# A nanobody at the surface of CheW

The target was the chemotaxis protein CheW from Spongiibacteraceae.

Target sequence: MSHADIMAGSNAESDSKQYLTFYLNGEEYGVEILRVQGIQGWDTVTPIPHSPEYILGVMNLRGAIVPIIDLRKRFNMPDMDIGKTTVIIVVKTHNDGESRTIGMVTDAVSEVYSIDENALQPLPDFGGSVSSEFVKGLSTIEDKMLILLDIDRLLDIRDKLAPNSQSSAA

Starting nanobody sequence: EVQLVESGGGLVQPGRSLTLSCAASGFNFSGLLLGWYRQAPGKQRELVAAIYKGYTNYADSVKGRFTISRDNAKNSIYLQMNSLRPEDTALYYCAALDGKFAVSYWGQGTQVTVSS

The predicted pose of the binder on its target:
């Protein structure tokens, strides 16, 4: 083993990021672990009038009002029973220098994987249920395909919610 | 029964170091996603370091300065914080995320204040 080989391999783990994975309609998706604020089961959601169907409403999470997005509806997937098996993954998004906390409704949480983002494969743009604009890429781990989400694009709801300026007056 | 208890916070000068500890009881944290989160006044909570089995991940703002580690025999995780800055001032929480039961366990937090 030469010294050059040792130095070339010294950065093997530096480009990997960990992803929390979950299921939607039998397929496995991932979100960067550093974006995850928490995991919880289904609870009371207060509907928001005049919002898209995939915005189920808001939930009070430890004093914070958090919009809840149904990922099956967002991706035009078949409906599934929503109830005690439903898992809400709470994530932080970033758009134009602004952070927002949003809950994503999923079928189940799966696992955490370390993924080399330099080895991601592109999602073919078939115009299917999951648009490629919402996908960072595909990764193959342990003989299965993981679809890694761009949650900043996927959960960009800035123009879908009423402005908060009048909520402070109530 | 399930409990996470943080310790090691305090007031320190910029550039100094602290080690936070989190002891878990009432469950085996092997196989869970364990992490340190922080919340500064007026800001949302953010994950600063996470450990899952042998893999670690760090927020860009702390990478190279903070190191998360785990001691399975003591059922504990640690956060070594070096080169502390005023913007690291926050209440630091230990958390264990259990995806199979759709639950997150949180400690009560330990305050870290970095001020000259």
């Amino acid at each position: 083993m030469s010294h050059a080989d040792i130095m070339a391999g010294s950065n093997a783990e530096s480009d990997s990021k960990q992803y929390l994975t979950f299921y939607l309609n039998g397929e496995e998706y991932g979100v960067e672990i550093l974006r995850v604020q928490g995991i919880q089961g289904w609870d009371t959601v207060t509907p928001i009038p005049h919002s898209p169907e995939y915005i189920l409403g808001v939930m009070n999470l430890r004093g914070a009002i958090v919009p809840i997005i149904d990922l099956r509806k967002r991706f035009n997937m078949p409906d599934m029973d929503i109830g005690k098996t439903t898992v809400i993954i709470v994530v932080k998004t970033h758009n134009d220098g602004e952070s927002r906390t949003i809950g994503m409704v999923t079928d189940a949480v799966s696992e955490v994987y370390s993924i080399d983002e330099n080895a991601l494969q592109p999602l073919p743009d078939f115009g299917g249920s999951v648009s490629s604009e919402f996908v960072k890429g595909l990764s193959t781990i342990e003989d299965k395909m993981l679809i890694l989400l761009d949650i900043d694009r996927l959960l960009d709801i800035r123009d879908k919610l009423a402005p908060n300026s009048q909520s402070s007056a109530a | 029964e399930v409990q996470l208890v943080e310790s090691g916070g305090g007031l320190v000068q910029p550039g100094r170091s602290l080690t936070l500890s989190c002891a878990a009881s009432g469950f085996n944290f092997s196989g869970l996603l364990l992490g340190w989160y922080r919340q500064a006044p007026g800001k949302q909570r953010e994950l600063v370091a996470a450990i899952y089995k042998g893999y670690t991940n760090y927020a860009d703002s702390v990478k190279g300065r903070f190191t998360i580690s785990r001691d399975n025999a003591k059922n504990s995780i640690y956060l070594q914080m070096n080169s502390l800055r005023p913007e690291d001032t926050a209440l630091y929480y230990c958390a264990a995320l259990d995806g199979k039961f759709a639950v997150s366990y949180w400690g009560q937090g330990t305050q870290v204040t970095v001020s000259s």

None of these binders was made or tested; every structure and outcome was computed.

## The CDR2 and CDR3 loops

We began in CDR2, numbering sequentially along each chain. Following the edit of tyrosine 55 to glycine, the binder was predicted to bind far more strongly. The tyrosine had rested against target Gln18 and Ser114, whereas glycine only grazed Gln18, and binder Gln44 also lost its hydrogen bond to target Thr101. Lost contacts hardly explain a gain, so perhaps the ring had been an awkward fit. This variant became the running best.

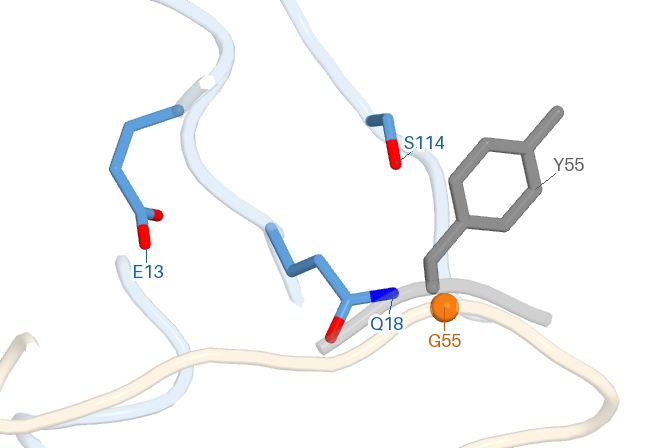
Tyrosine 55 to glycine, with the old residue in gray, the new one in orange, and target Glu13, Gln18 and Ser114 in blue. These views use one predicted model apiece and draw its polar contacts as dashes; the discussion ignores those that don't recur across predictions.

In round two, where aspartate 98 was changed to threonine, predicted affinity fell steeply. This CDR3 aspartate had only brushed target Ile39, yet without it the binder could not be placed reliably. It may have supported the shape of the loop, and it stayed.

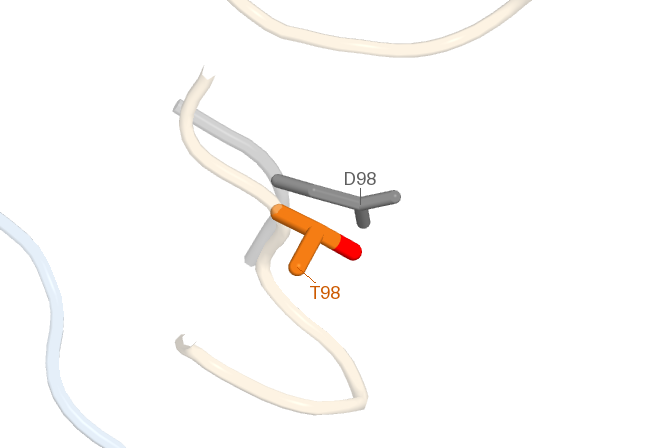
Aspartate 98 to threonine, with no target residue near enough to be drawn.

Against the running best, threonine 56 to leucine was predicted to leave binding about the same. Both side chains sat at the edge of contact with target Gln18. Binder Asn57 gained hydrogen bonds to that glutamine and binder Tyr37 settled against target Gln37, but no clear benefit followed, and the edit was dropped.

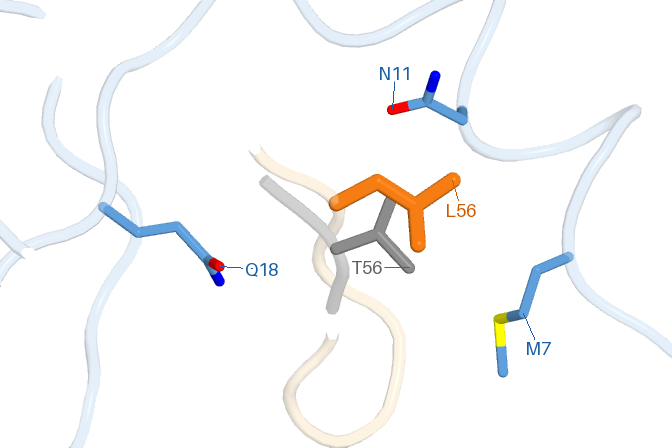
Threonine 56 to leucine, near target Met7, Asn11 and Gln18.

Following the next edit, tyrosine 52 to arginine, the modelled binder held the target more weakly. This CDR2 tyrosine had hydrogen-bonded to target Glu111 and lain against both Glu111 and Val112. Arginine kept the Val112 contact and formed a salt bridge with Glu111, but binder Lys53 lost its own bridge to that glutamate. So one charge pair seems merely to have replaced another, at the cost of the ring. Tyr52 was retained.

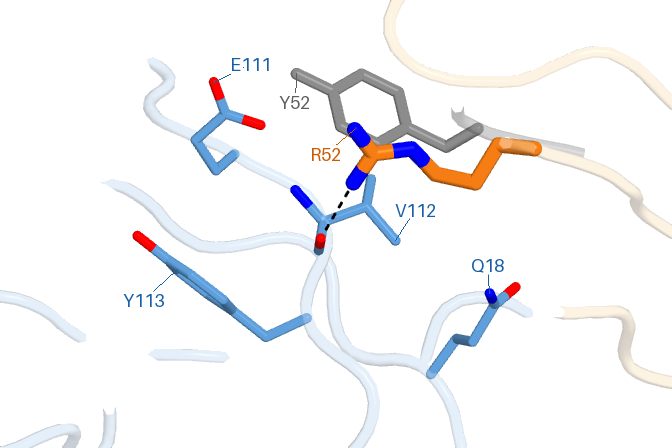
Tyrosine 52 to arginine, with target Gln18, Glu111, Val112 and Tyr113.

Where glycine 99 was changed to alanine, in round five, computed affinity slipped. The CDR3 glycine had skimmed target Ile39, Val87 and Val109, and alanine made firmer contact with Val109. Possibly a methyl group gained too little to repay the loss of glycine's backbone freedom. The running best stood.

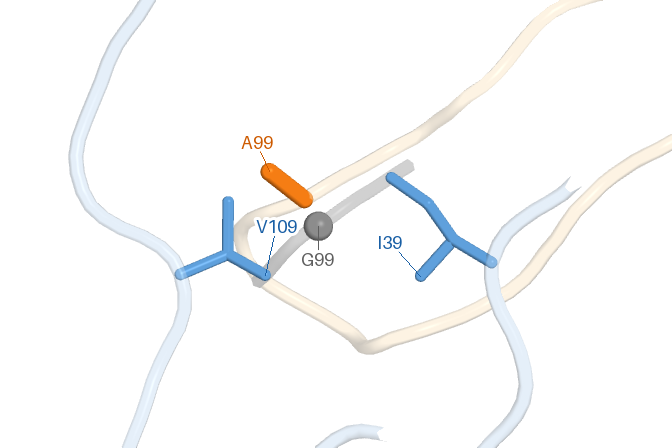
Glycine 99 to alanine, beside target Ile39 and Val109.

Back in CDR2, alanine 50 to leucine was predicted to give a far poorer binder than the running best. Alanine had scarcely reached target Gln18 and Ile33. Leucine did press against Ile33, but binder Tyr52 stopped packing against target Glu111. That suggests the extra bulk disturbed a neighbor, and the edit was set aside.

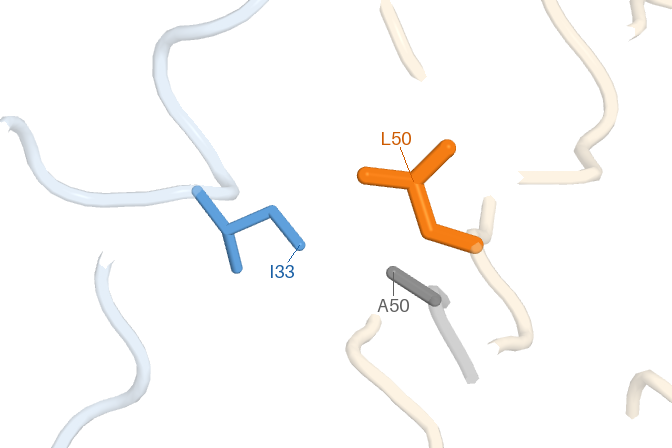
Alanine 50 to leucine, next to target Ile33.

After the edit of alanine 59 to glycine, the binder was expected to bind about as strongly as before. Either residue made only glancing contact with target Leu34, so the methyl group probably mattered little. Hydrogen bonds again appeared between binder Asn57 and target Gln18 without a clear gain. Ala59 stayed.

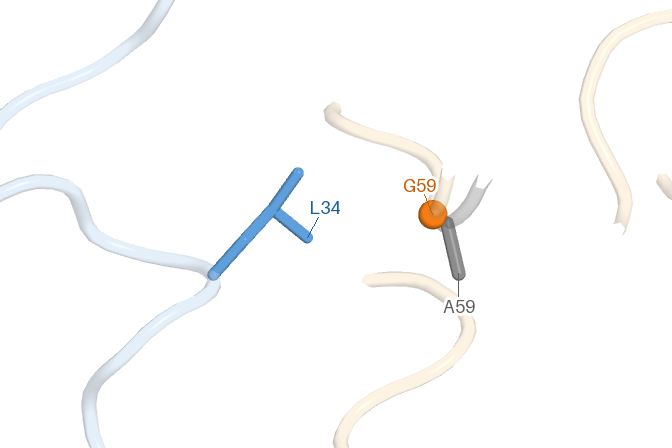
Alanine 59 to glycine, near target Leu34.

## CDR3 and the target strand around Ile39

In round eight, where leucine 97 was changed to phenylalanine, predicted affinity dropped sharply. Leucine had nestled against target Gly38 and Ile39, and the ring kept both contacts while adding Val36. The contacts alone don't explain the loss, though a broad, rigid ring may have fitted this strand less comfortably. The edit was discarded.

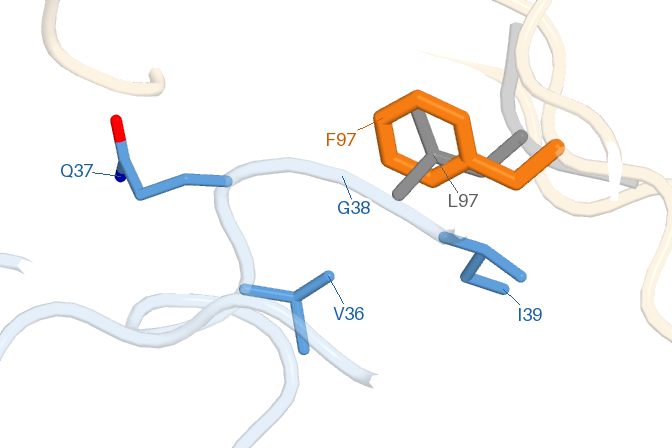
Leucine 97 to phenylalanine, along target Val36, Gln37, Gly38 and Ile39.

Following the edit of alanine 102 to glutamine, computed binding was weaker. Alanine had shared a backbone hydrogen bond with target Gly41 and leaned on Val87. Glutamine preserved both, packed against Gly41 and Thr85, and hydrogen-bonded to the target backbone from Lys84 to Thr86. Why didn't that help? Fixing a long polar side chain in place and stripping away its water may have cost more than those bonds returned. Alanine remained.

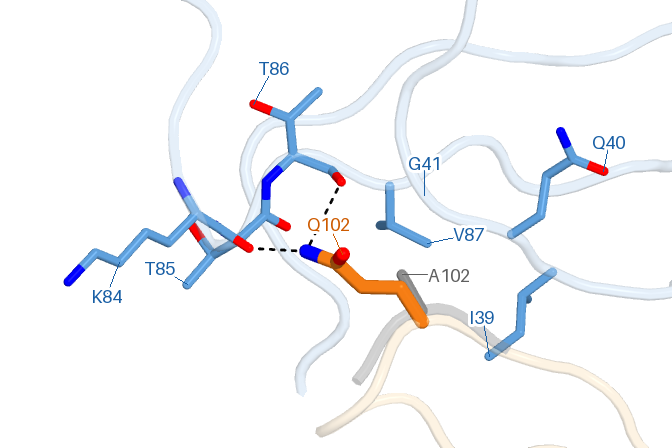
Alanine 102 to glutamine, with target Ile39 to Gly41 and Lys84 to Val87.

Against the running best, glycine 99 to aspartate was predicted to leave a much poorer binder. Glycine's light contacts with target Ile39, Val87 and Val109 gave way to an aspartate lying against Val109. A carboxylate is costly to bury without a partner, and this nonpolar patch probably offered none. The edit was not kept.

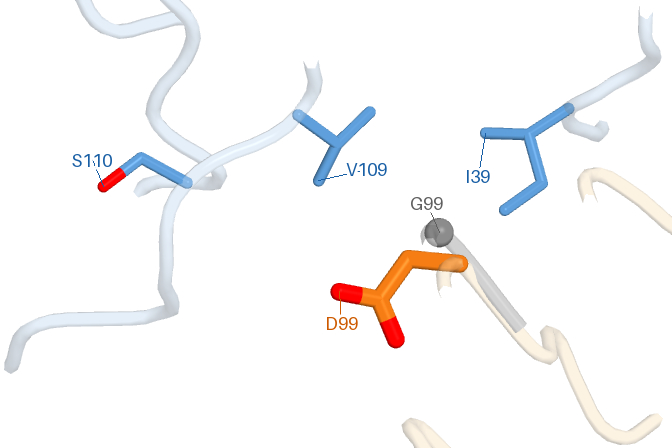
Glycine 99 to aspartate, near target Ile39, Val109 and Ser110.

Where leucine 97 was changed to serine, modelled affinity plunged. Leucine had covered target Gly38 and Ile39, while the serine variant gave no dependable bound structure. A short polar side chain presumably could not replace that hydrophobic packing, and the running best was unchanged.

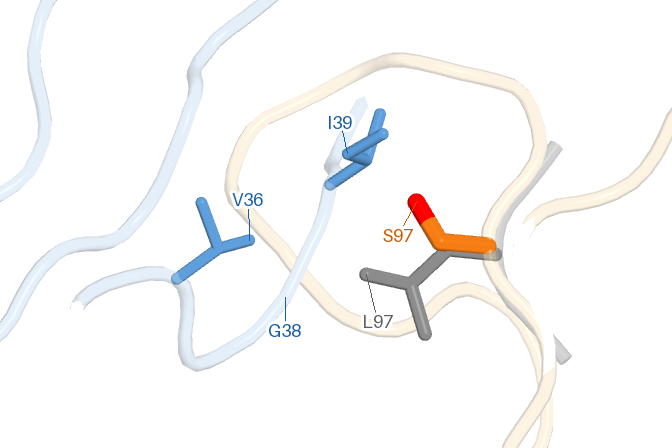
Leucine 97 to serine, laid onto the earlier design's pose beside target Val36, Gly38 and Ile39.

In round twelve, leucine 97 to isoleucine was predicted to make a poorer binder. Isoleucine held on to target Ile39 but let go of Gly38, and new contacts from binder Tyr37 and Asn57 did not compensate. Since these side chains differ only in where they branch, shape appeared to matter as well as hydrophobicity. Leu97 stayed.

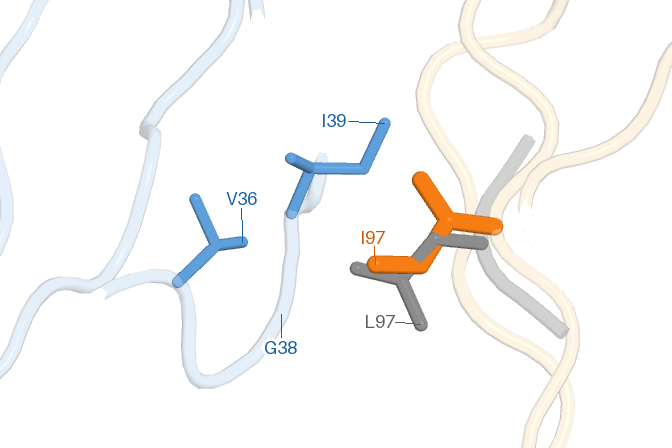
Leucine 97 to isoleucine, with target Val36, Gly38 and Ile39.

Following the edit of serine 104 to tryptophan, the binder was expected to bind far more weakly. Serine had hydrogen-bonded to the backbone of target Ile39 through both its main chain and its hydroxyl. With tryptophan, the binder's placement became uncertain. The indole may have been too bulky so close to the strand, and the edit was dropped.

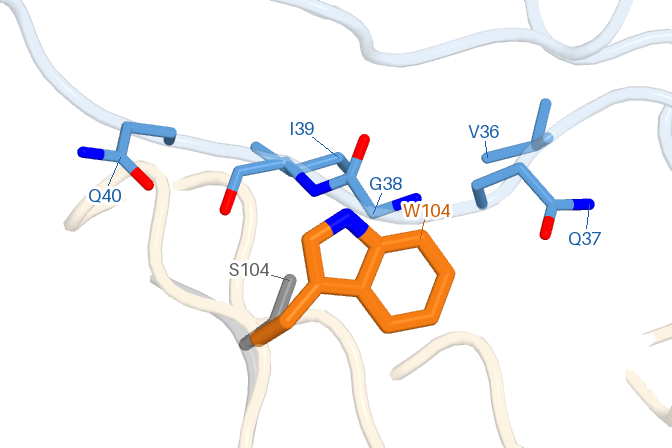
Serine 104 to tryptophan, laid onto the earlier design's pose along target Val36 to Gln40.

## Contacts near target Gln18, Ile39 and Val109

Where asparagine 57 was changed to leucine, in CDR2, predicted affinity fell a long way. Asparagine had fitted against target Gln18, Ile33 and Leu34, and in some variants it hydrogen-bonded to Gln18. Leucine yielded no trustworthy complex to inspect, but the loss of the polar amide is a plausible cause. Asn57 was retained.

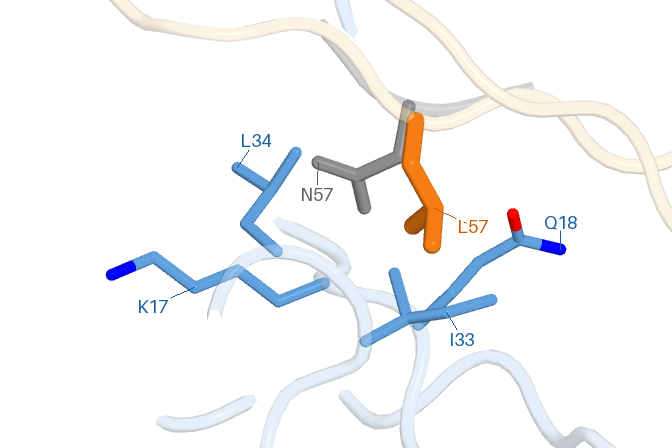
Asparagine 57 to leucine, laid onto the earlier design's pose near target Lys17, Gln18, Ile33 and Leu34.

Against the running best, serine 104 to aspartate was predicted to give a better binder. Serine's main-chain pairing with target Ile39 was lost, but aspartate still hydrogen-bonded to that residue's backbone, packed against it, and formed a salt bridge with target Arg62. Meanwhile, binder Arg45 no longer sat close to the like charge of Arg62, and binder Tyr37 met target Gln37. The complementary charge was the likeliest source of the gain. This design, with Gly55 and Asp104, became the running best.

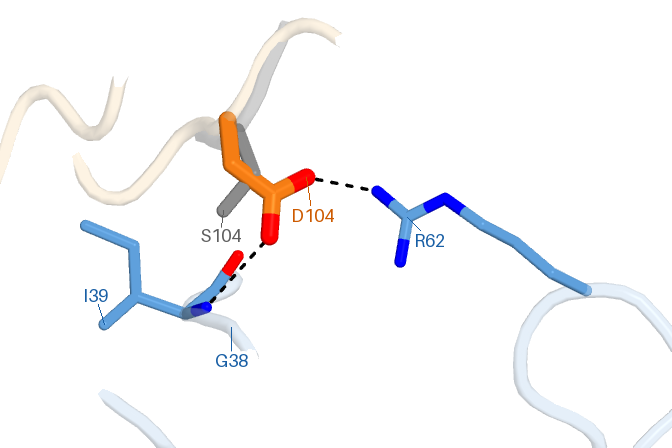
Serine 104 to aspartate, with target Gly38, Ile39 and Arg62.

After the edit of alanine 102 to glycine, modelled binding was much weaker. The backbone hydrogen bond to target Gly41 survived, but the contact with Val87 vanished. Binder Asp104 also stopped packing against target Ile39, and binder Arg45 again approached target Arg62. Taken with the glutamine round, this suggested that a methyl group suited the space. Ala102 stayed.

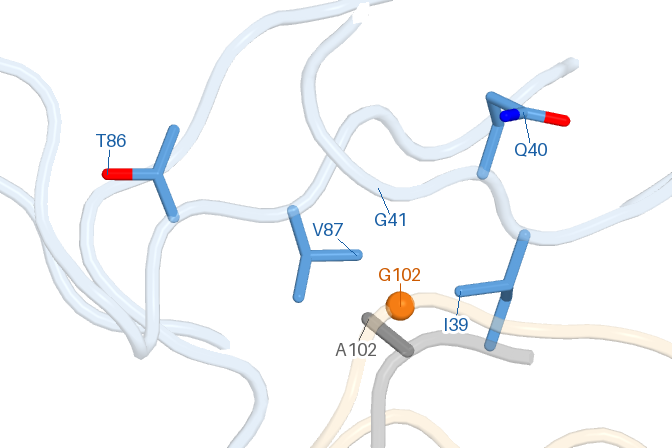
Alanine 102 to glycine, beside target Ile39, Gln40, Gly41, Thr86 and Val87.

Where glycine 99 was changed to leucine, computed affinity climbed. Glycine had hardly engaged target Ile39, Val87 and Val109, whereas leucine lay against both Val109 and Leu20. The gain came even with binder Arg45 back near target Arg62. Alanine and aspartate, tried before Asp104 was present, had not reached Leu20, so a longer nonpolar side chain may have buried enough surface to pay its way. Leu99 joined the running best.

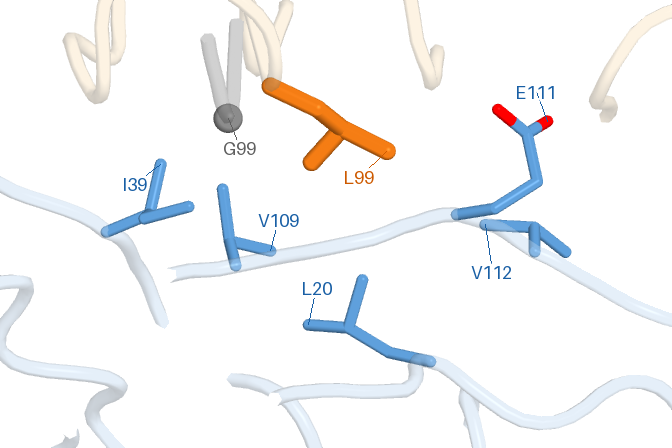
Glycine 99 to leucine, among target Leu20, Ile39, Val109, Glu111 and Val112.

Against that running best, glycine 55 to asparagine was predicted to leave binding essentially unchanged. Glycine had grazed target Gln18, and asparagine only brushed Gln18 and Ser114. The benefit in round one therefore probably came from removing tyrosine rather than from anything unique to glycine. Gly55 was kept.

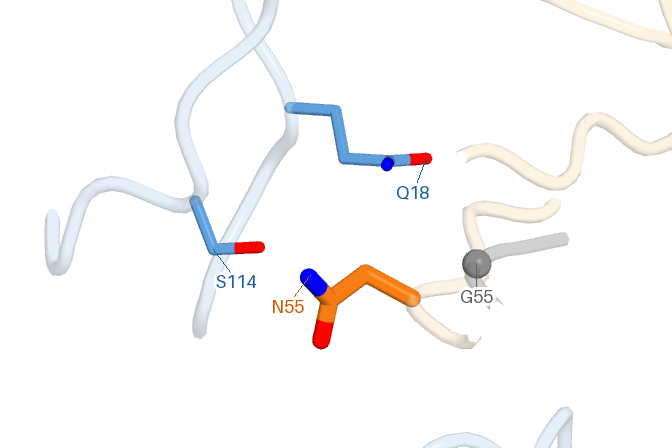
Glycine 55 to asparagine, near target Gln18 and Ser114.

## The whole interface

The best design overall carried three edits: tyrosine 55 to glycine, serine 104 to aspartate and glycine 99 to leucine. It was predicted to bind far better than the start, and its interface was modelled with confidence.

Final nanobody sequence: EVQLVESGGGLVQPGRSLTLSCAASGFNFSGLLLGWYRQAPGKQRELVAAIYKGGTNYADSVKGRFTISRDNAKNSIYLQMNSLRPEDTALYYCAALDLKFAVDYWGQGTQVTVSS

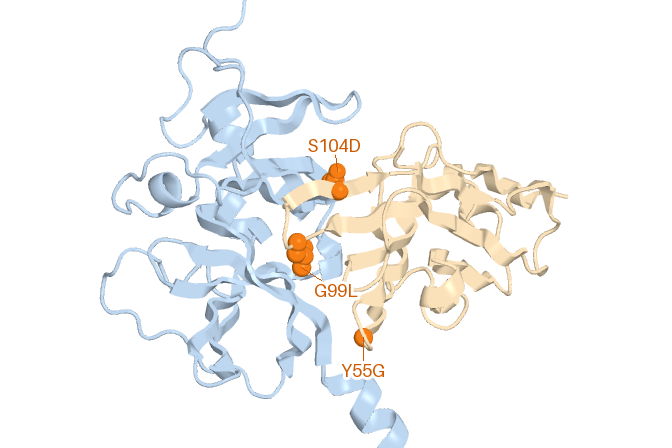
The final complex, with the target in pale blue, the binder in pale orange and the side chains that differ from the start as orange spheres.

So what did this target want? In CDR3, the predictions favored leucine at 97 against target Gly38 and Ile39, leucine at 99 reaching target Leu20 and Val109, and alanine at 102 against target Val87, its backbone bonded to Gly41. They favored aspartate at 104, between the target's Ile39 backbone and Arg62, and keeping binder Asp98 despite its slight contact.

In CDR2, they favored Tyr52 and Lys53 at target Glu111, asparagine at 57 beside target Gln18, and small residues at 50 and 55, while 56 and 59 tolerated the edits tried. Binder Leu33, Tyr37, Gln44, Arg45, Leu47 and Trp106 also met the target but were never varied.

The predictions argued against extra bulk at 50, arginine at 52, leucine at 57, alanine or aspartate at 99, the aromatic rings tried at 55 and 104, and every replacement tried at 97 and 102. Added contacts alone did not secure better predicted binding; the shape and charge of each side chain seemed to count for more.